# Side-chain chemistry at a nanobody interface with Enterococcus EIIB

An exposed β-sheet that mixes greasy and charged side chains poses a chemical problem: a binder must cover the nonpolar surface while compensating any charge it strips of water. The site studied here was such a surface, on the EIIB subunit of an Enterococcus PTS transporter. All structures and binding outcomes below were computed rather than measured.

Target sequence: MDYAKLASDIILAVGKDNLIAAAHCATRLRLVLKDNTKVNQKALDENPNVKGTFKIDGQYQVIIGAGDVNFVYDELIKKLAFQSFQQTT

Starting nanobody: QVQLQESGGGLVQAGGSLRLSCKASGITVSDNAMTWYRQAPGKERELVALIWDTGSTVTVDSVKGRFTISRDNVQNTVYLEMNNLKPEDTAVYYCNALSYRKERSYWGQGTQVTVSS

Numbering is sequential along each chain rather than by an antibody scheme. Initially, the binder's W52 and V58 in CDR2 covered the target strand around A21–A23. In CDR3, L98 lay against the target's I56 and Q59, Y100 against R30, and E103 paired with R28. Each mutant was made from, and compared with, the best design so far.

## N32Y/E103M

In silico, the affinity of the N32Y/E103M mutant declined relative to the starting design. The mutations enlarged a CDR1 residue that had no stable contact and removed the carboxylate paired with the target's R28. The mutant could not be placed reliably, so its contacts offered no explanation.

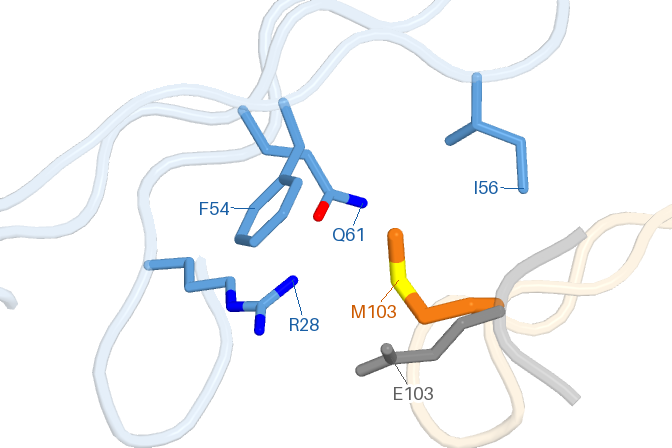
E103M beside the target's R28, F54, I56 and Q61, with the old side chain gray, the new one orange and target residues blue. Only one of the repeated predictions is pictured each time, with dashes for its possible hydrogen bonds; the text goes by what most predictions agree on, which may be fewer bonds.

## N32Y/A33D

N32Y/A33D appeared to improve predicted binding, and both mutations were carried forward. In CDR1, A33 had only grazed the target's Q59, whereas D33 hydrogen-bonded to it and formed a salt bridge with R30. Y32 made no lasting contact, so charge pairing was the likelier cause.

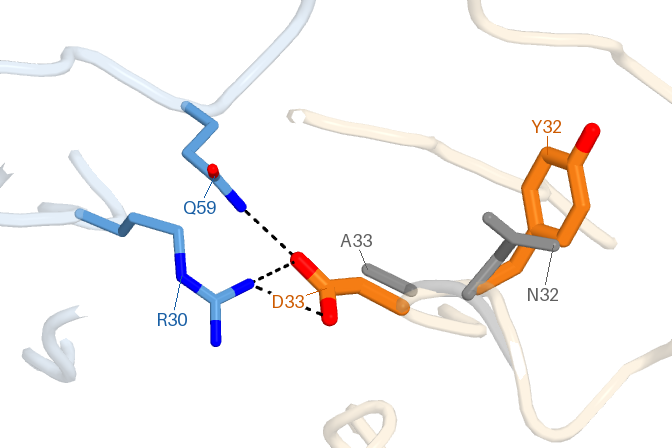
A33D and N32Y with the target's R30 and Q59.

## L50V/V58S

Predicted binding under L50V/V58S was severely impaired. In CDR2, L50 had brushed the target's V32, and V58 had rested on A21 and Q86. No reliable pose emerged, though smaller side chains, one of them polar, plausibly covered this largely nonpolar patch less well.

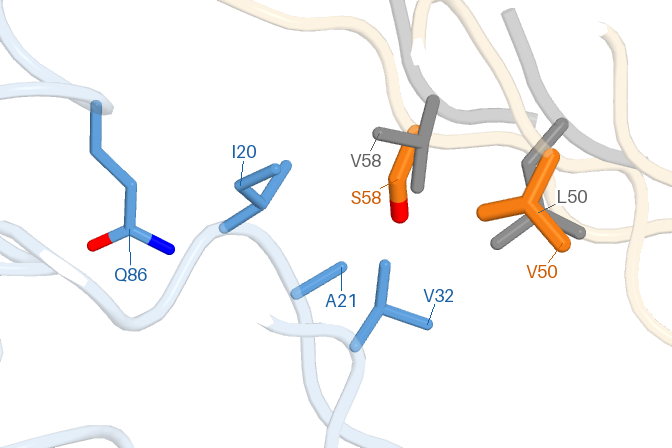
V58S and L50V near the target's I20, A21, V32 and Q86.

## V58E/Y100F

V58E/Y100F reduced predicted binding. E58 still met the target's A21, with F85 replacing Q86, and F100 kept the tyrosine's contacts with C25 and R30. Placing a charge on nonpolar surface may have been costly, although the missing hydroxyl could also have mattered.

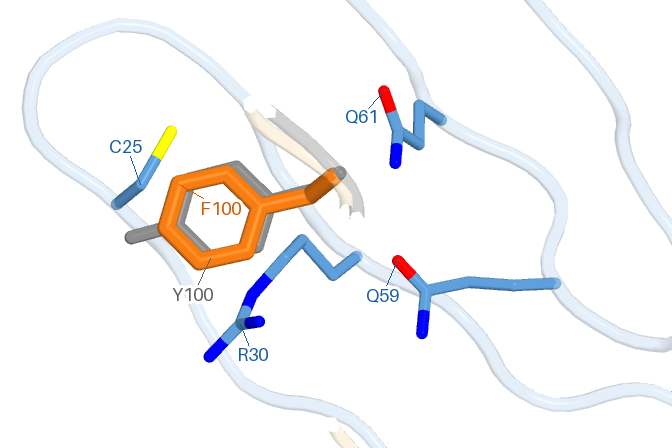
Y100F among the target's C25, R30, Q59 and Q61.

## Y100R/E103D

The computed affinity of Y100R/E103D fell below that of the best design so far. R100 gave up the ring's contacts with the target's C25 and R30, perhaps repelled by the latter. D103, a methylene shorter than glutamate, lost the salt bridge to R28 and only skimmed F54 and I56.

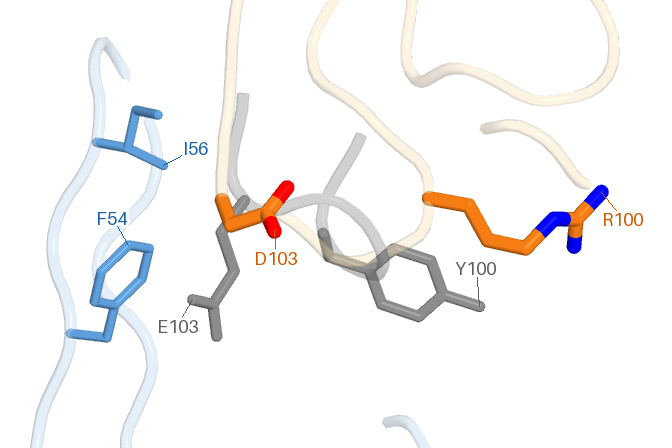
Y100R and E103D with the target's F54 and I56, the old binder laid onto the new pose.

## S56R/S105A

In the model, S56R/S105A left the binder worse at binding. In CDR2, R56 reached the target's T89, where serine had grazed T88. In CDR3, A105 stayed against the target's I56 but lacked the hydroxyl that had bonded to D57. The binder's W107 took up a hydrogen bond to D57, apparently without compensating fully.

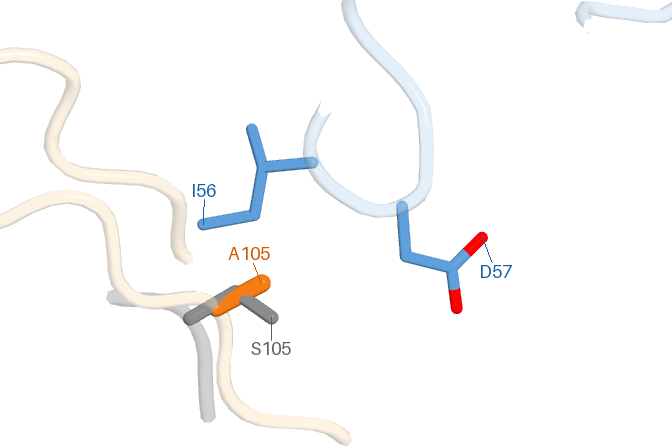
S105A beside the target's I56 and D57.

## D33A/R104I

Modelled binding under D33A/R104I was greatly weakened, and no dependable pose was found. Alanine removed the carboxylate that had engaged the target's R30 and Q59, while R104 had been only marginally in touch with I56. Losing D33 therefore seemed the more probable cause.

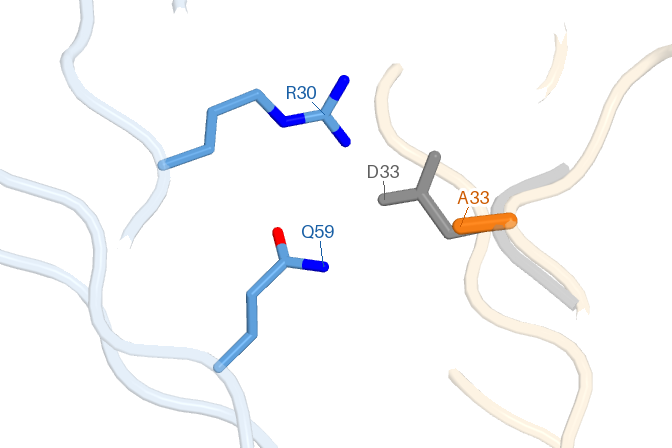
D33A with the target's R30 and Q59.

## D33Y/D53Q

D33Y/D53Q lowered predicted binding. Both binder aspartates had formed salt bridges with the target's R30. Without them the pose changed: Y33 lay on the target's A21 and hydrogen-bonded to Q87 and the A22 backbone, while Q53 found no regular partner. Acidic groups near R30 may thus have helped orient the binder.

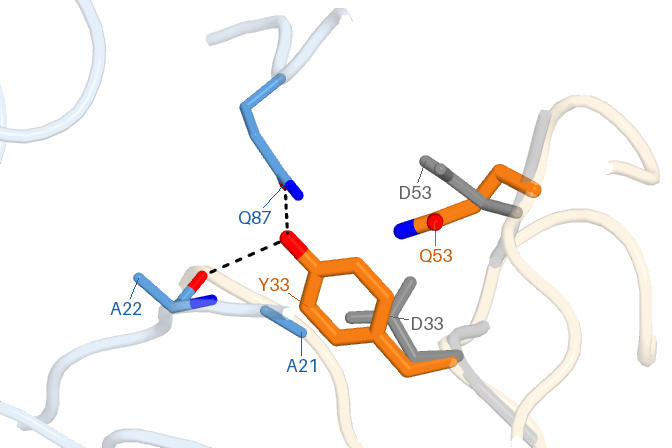
D33Y and D53Q with the target's A21, A22 and Q87, the old binder laid onto the new pose.

## S99D/E103M

In silico, the affinity of S99D/E103M improved, and this mutant became the best design so far. E103 had paired with the target's R28 and touched F54; M103 gave up the salt bridge and spread across F54, K55, I56 and Q61. The binder also gained hydrogen bonds from Y37 to the target's G58 backbone and from N96 to D57.

Position 99 made no persistent contact before or after, so nonpolar burial by the flexible methionine was the more evident explanation. E103M had fared differently in the first mutant, which lacked D33 and D99, suggesting that context mattered.

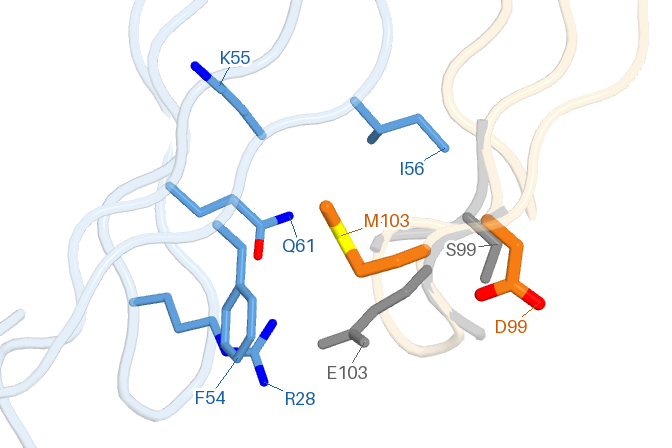
E103M and S99D with the target's R28, F54, K55, I56 and Q61.

## V58A/Y100L

V58A/Y100L appeared to make predicted binding much worse. A58 scarcely reached the target's A21. L100 stayed against R30 but lost the backbone hydrogen bond with Q61, and the binder's M103 also parted from Q61. Both smaller side chains may have loosened the fit.

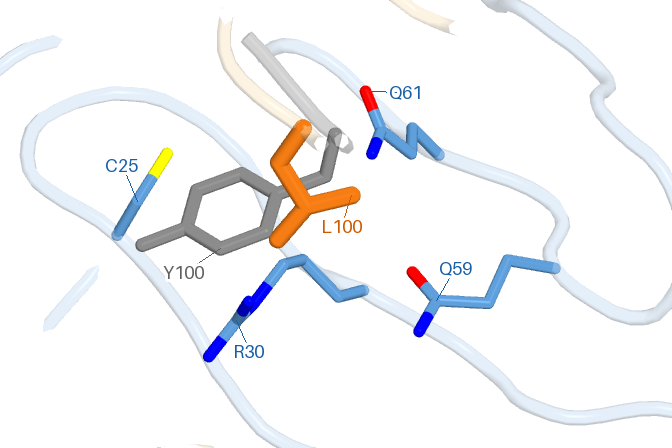
Y100L among the target's C25, R30, Q59 and Q61.

## Y100L/M103Y

Predicted binding under Y100L/M103Y was strongly impaired. L100 again lacked the bond with the target's Q61. Y103 hydrogen-bonded to R28 and lay against it and F54, but abandoned K55, I56 and Q61. A rigid ring seemed unable to follow the surface as methionine had.

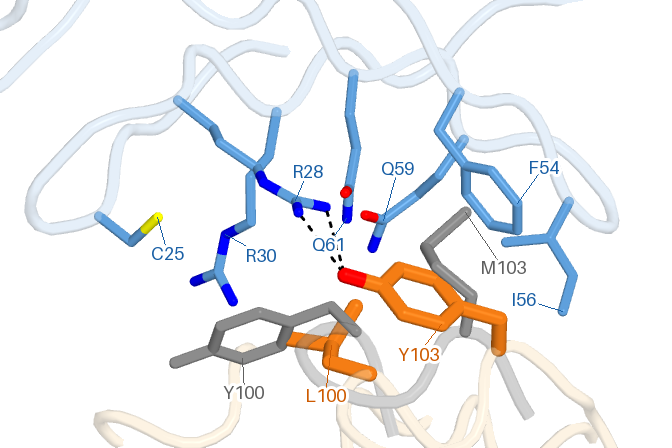
M103Y and Y100L with the target's R28, R30, F54, I56 and Q61.

## V29Y/M103E

V29Y/M103E sharply reduced modelled binding. Position 29 in CDR1 had no consistent contact in either form. E103 restored the salt bridge with the target's R28 and kept F54, but lost K55, I56 and Q61, suggesting that the ion pair was worth less than methionine's broader coverage.

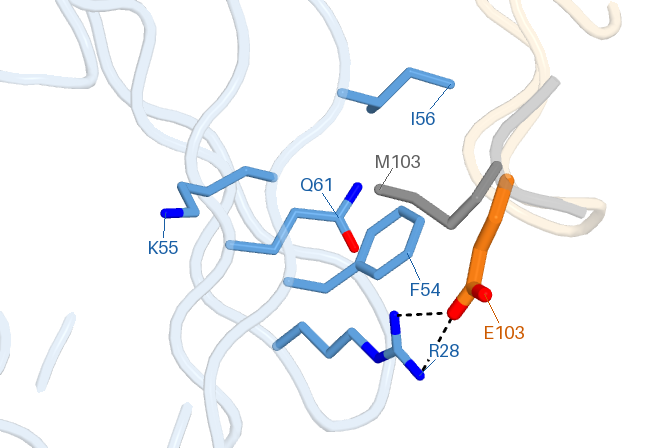
M103E with the target's R28, F54, K55, I56 and Q61.

## M103Y/R104Y

The computed affinity of M103Y/R104Y dropped steeply. Y103 again favored the target's R28 and F54 at the expense of K55, I56 and Q61, and the binder's N96 lost its bond to D57. Y104 brushed I56 just as arginine had, which pointed toward position 103.

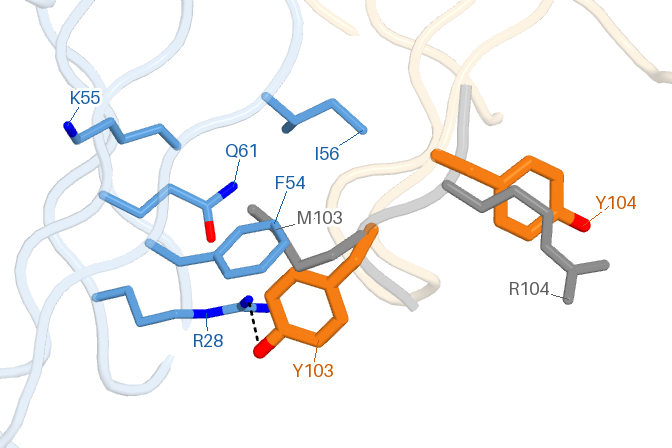
M103Y and R104Y with the target's R28, F54, K55, I56 and Q61.

## N96Y/R104Y

In the model, N96Y/R104Y left binding about the same, and the mutations were not kept. Y96 lay against the target's D57 and hydrogen-bonded to its backbone, while Y104 lost touch with I56. The added contact may have offset M103's departure from the target's F54 and K55 and S105's lost bond to D57. Tolerance of R104Y here further implicated M103Y in the preceding result.

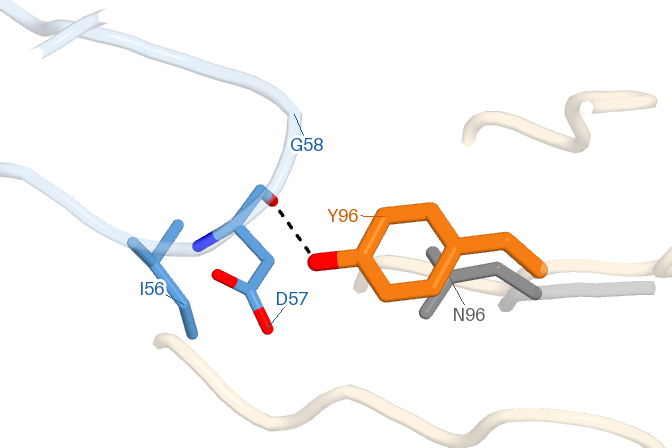
N96Y beside the target's I56, D57 and G58.

## L98F/Y100W

Expected binding under L98F/Y100W was greatly impaired. F98 kept leucine's contacts with the target's I56 and Q59, and W100 covered C25 and R30. However, hydrogen bonds to the target's Q61, G58 and D57 were lost, as though the larger rings had displaced neighboring groups.

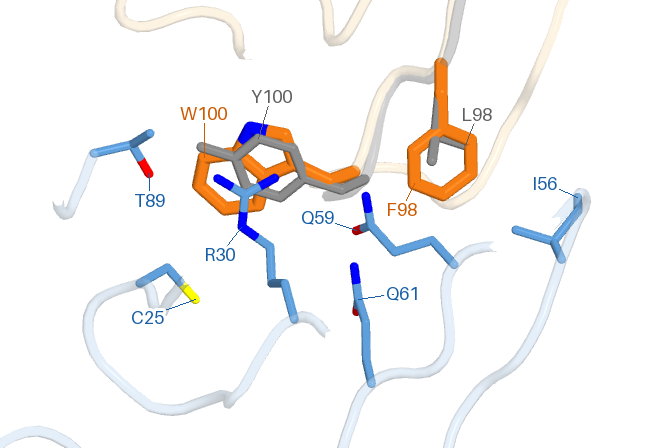
Y100W and L98F with the target's C25, R30, I56, Q59 and Q61.

## V58A/S105E

V58A/S105E cut predicted binding substantially. A58 again made little contact with the target's A21. E105 remained on I56 but replaced a hydrogen bond to the target's D57 with a nearby negative charge, and the binder's N96 also let go of D57. Repulsion probably compounded the thinner packing.

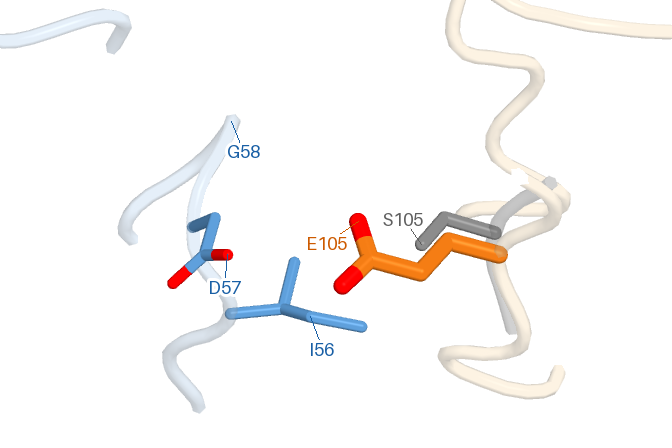
S105E beside the target's I56, D57 and G58.

## L98F/M103E

In silico, the affinity of L98F/M103E declined markedly. F98 added the target's F54 to its contacts, while E103 recovered the R28 salt bridge but left K55, I56 and Q61. As with V29Y/M103E, the ion pair apparently failed to replace methionine's packing.

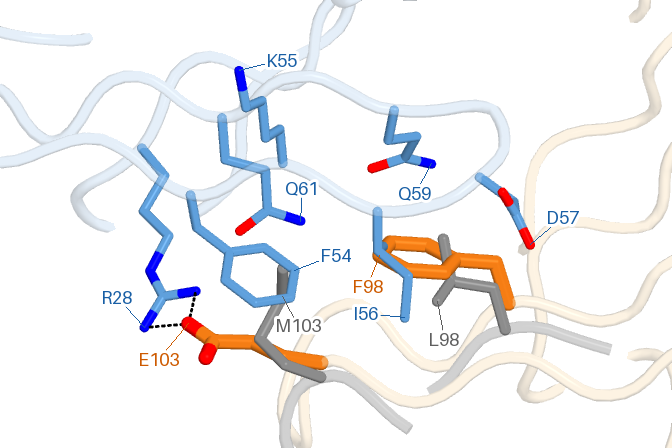
M103E and L98F with the target's R28, F54, I56, Q59 and Q61.

## M103W/R104L

M103W/R104L appeared to leave modelled binding far poorer. W103 covered the target's F54 and I56 and hydrogen-bonded to Q61, but K55 was lost, as was the bond from the binder's N96 to D57. L104 remained peripheral. Hydrophobic bulk alone seemed insufficient at position 103.

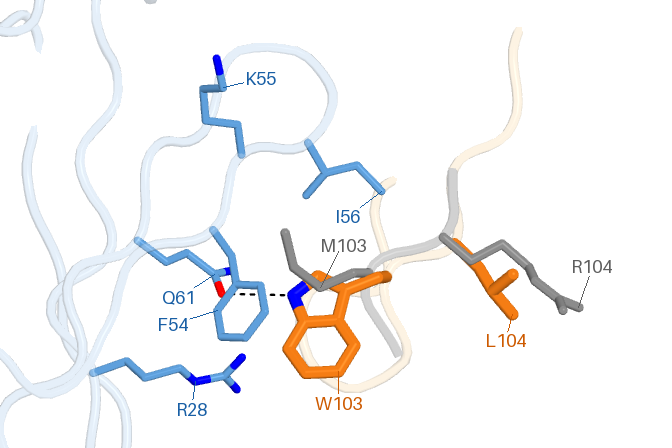
M103W and R104L with the target's R28, F54, K55, I56 and Q61.

## N96S/M103P

Predicted binding under N96S/M103P was severely weakened. The shorter S96 no longer engaged the target's D57, and P103 retained only I56. Proline lacks methionine's reach and may also have constrained the CDR3 backbone.

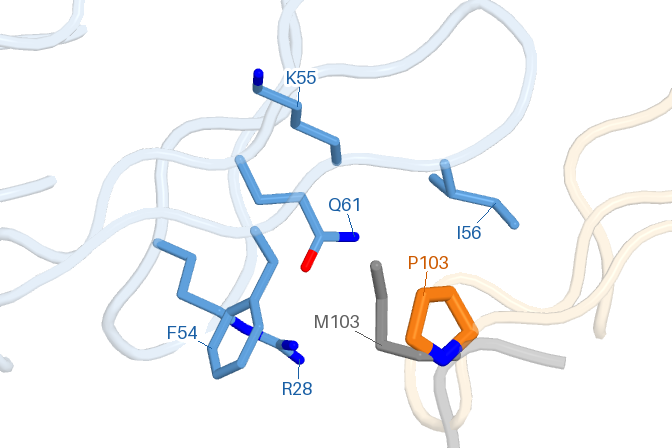
M103P with the target's R28, F54, K55, I56 and Q61.

## The resulting design and the demands of the site

The best design overall carried N32Y/A33D/S99D/E103M. It was predicted to bind far better than the start, with moderate confidence in the modelled interface.

Final nanobody: QVQLQESGGGLVQAGGSLRLSCKASGITVSDYDMTWYRQAPGKERELVALIWDTGSTVTVDSVKGRFTISRDNVQNTVYLEMNNLKPEDTAVYYCNALDYRKMRSYWGQGTQVTVSS

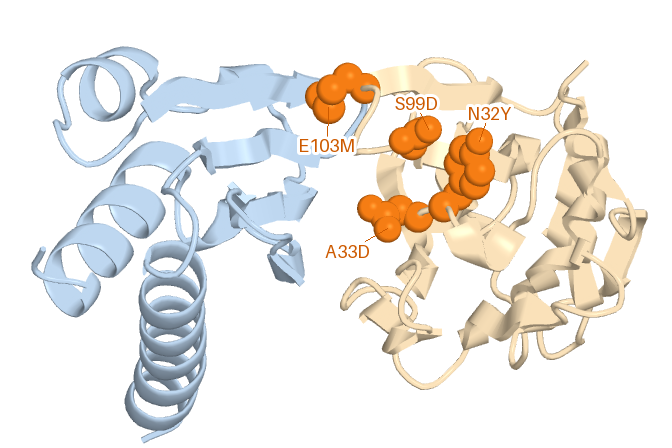
The whole final complex, with the target pale blue, the binder pale orange and side chains that differ from the start as orange spheres.

Because mutations came in pairs, individual contributions remained inferences. The predictions favored a carboxylate at binder position 33, facing the target's R30 and Q59, with Y100 also against R30. At 103 they favored a long, flexible, nonpolar side chain across the target's F54, K55, I56 and Q61, with L98 alongside. The binder's W52 and V58 covered the nonpolar strand around the target's A21, and its framework residues L47 and V60 covered I20. The target's D57 suited neutral hydrogen-bond donors at binder positions 96 and 105.

The predictions disfavored removing the acids near the target's R30, placing an acid beside its D57, shrinking or charging the binder's V58, and replacing Y100. Once the binder carried D33, D99 and M103, they also disfavored trading that methionine for an aromatic ring, a proline or a glutamate paired with the target's R28.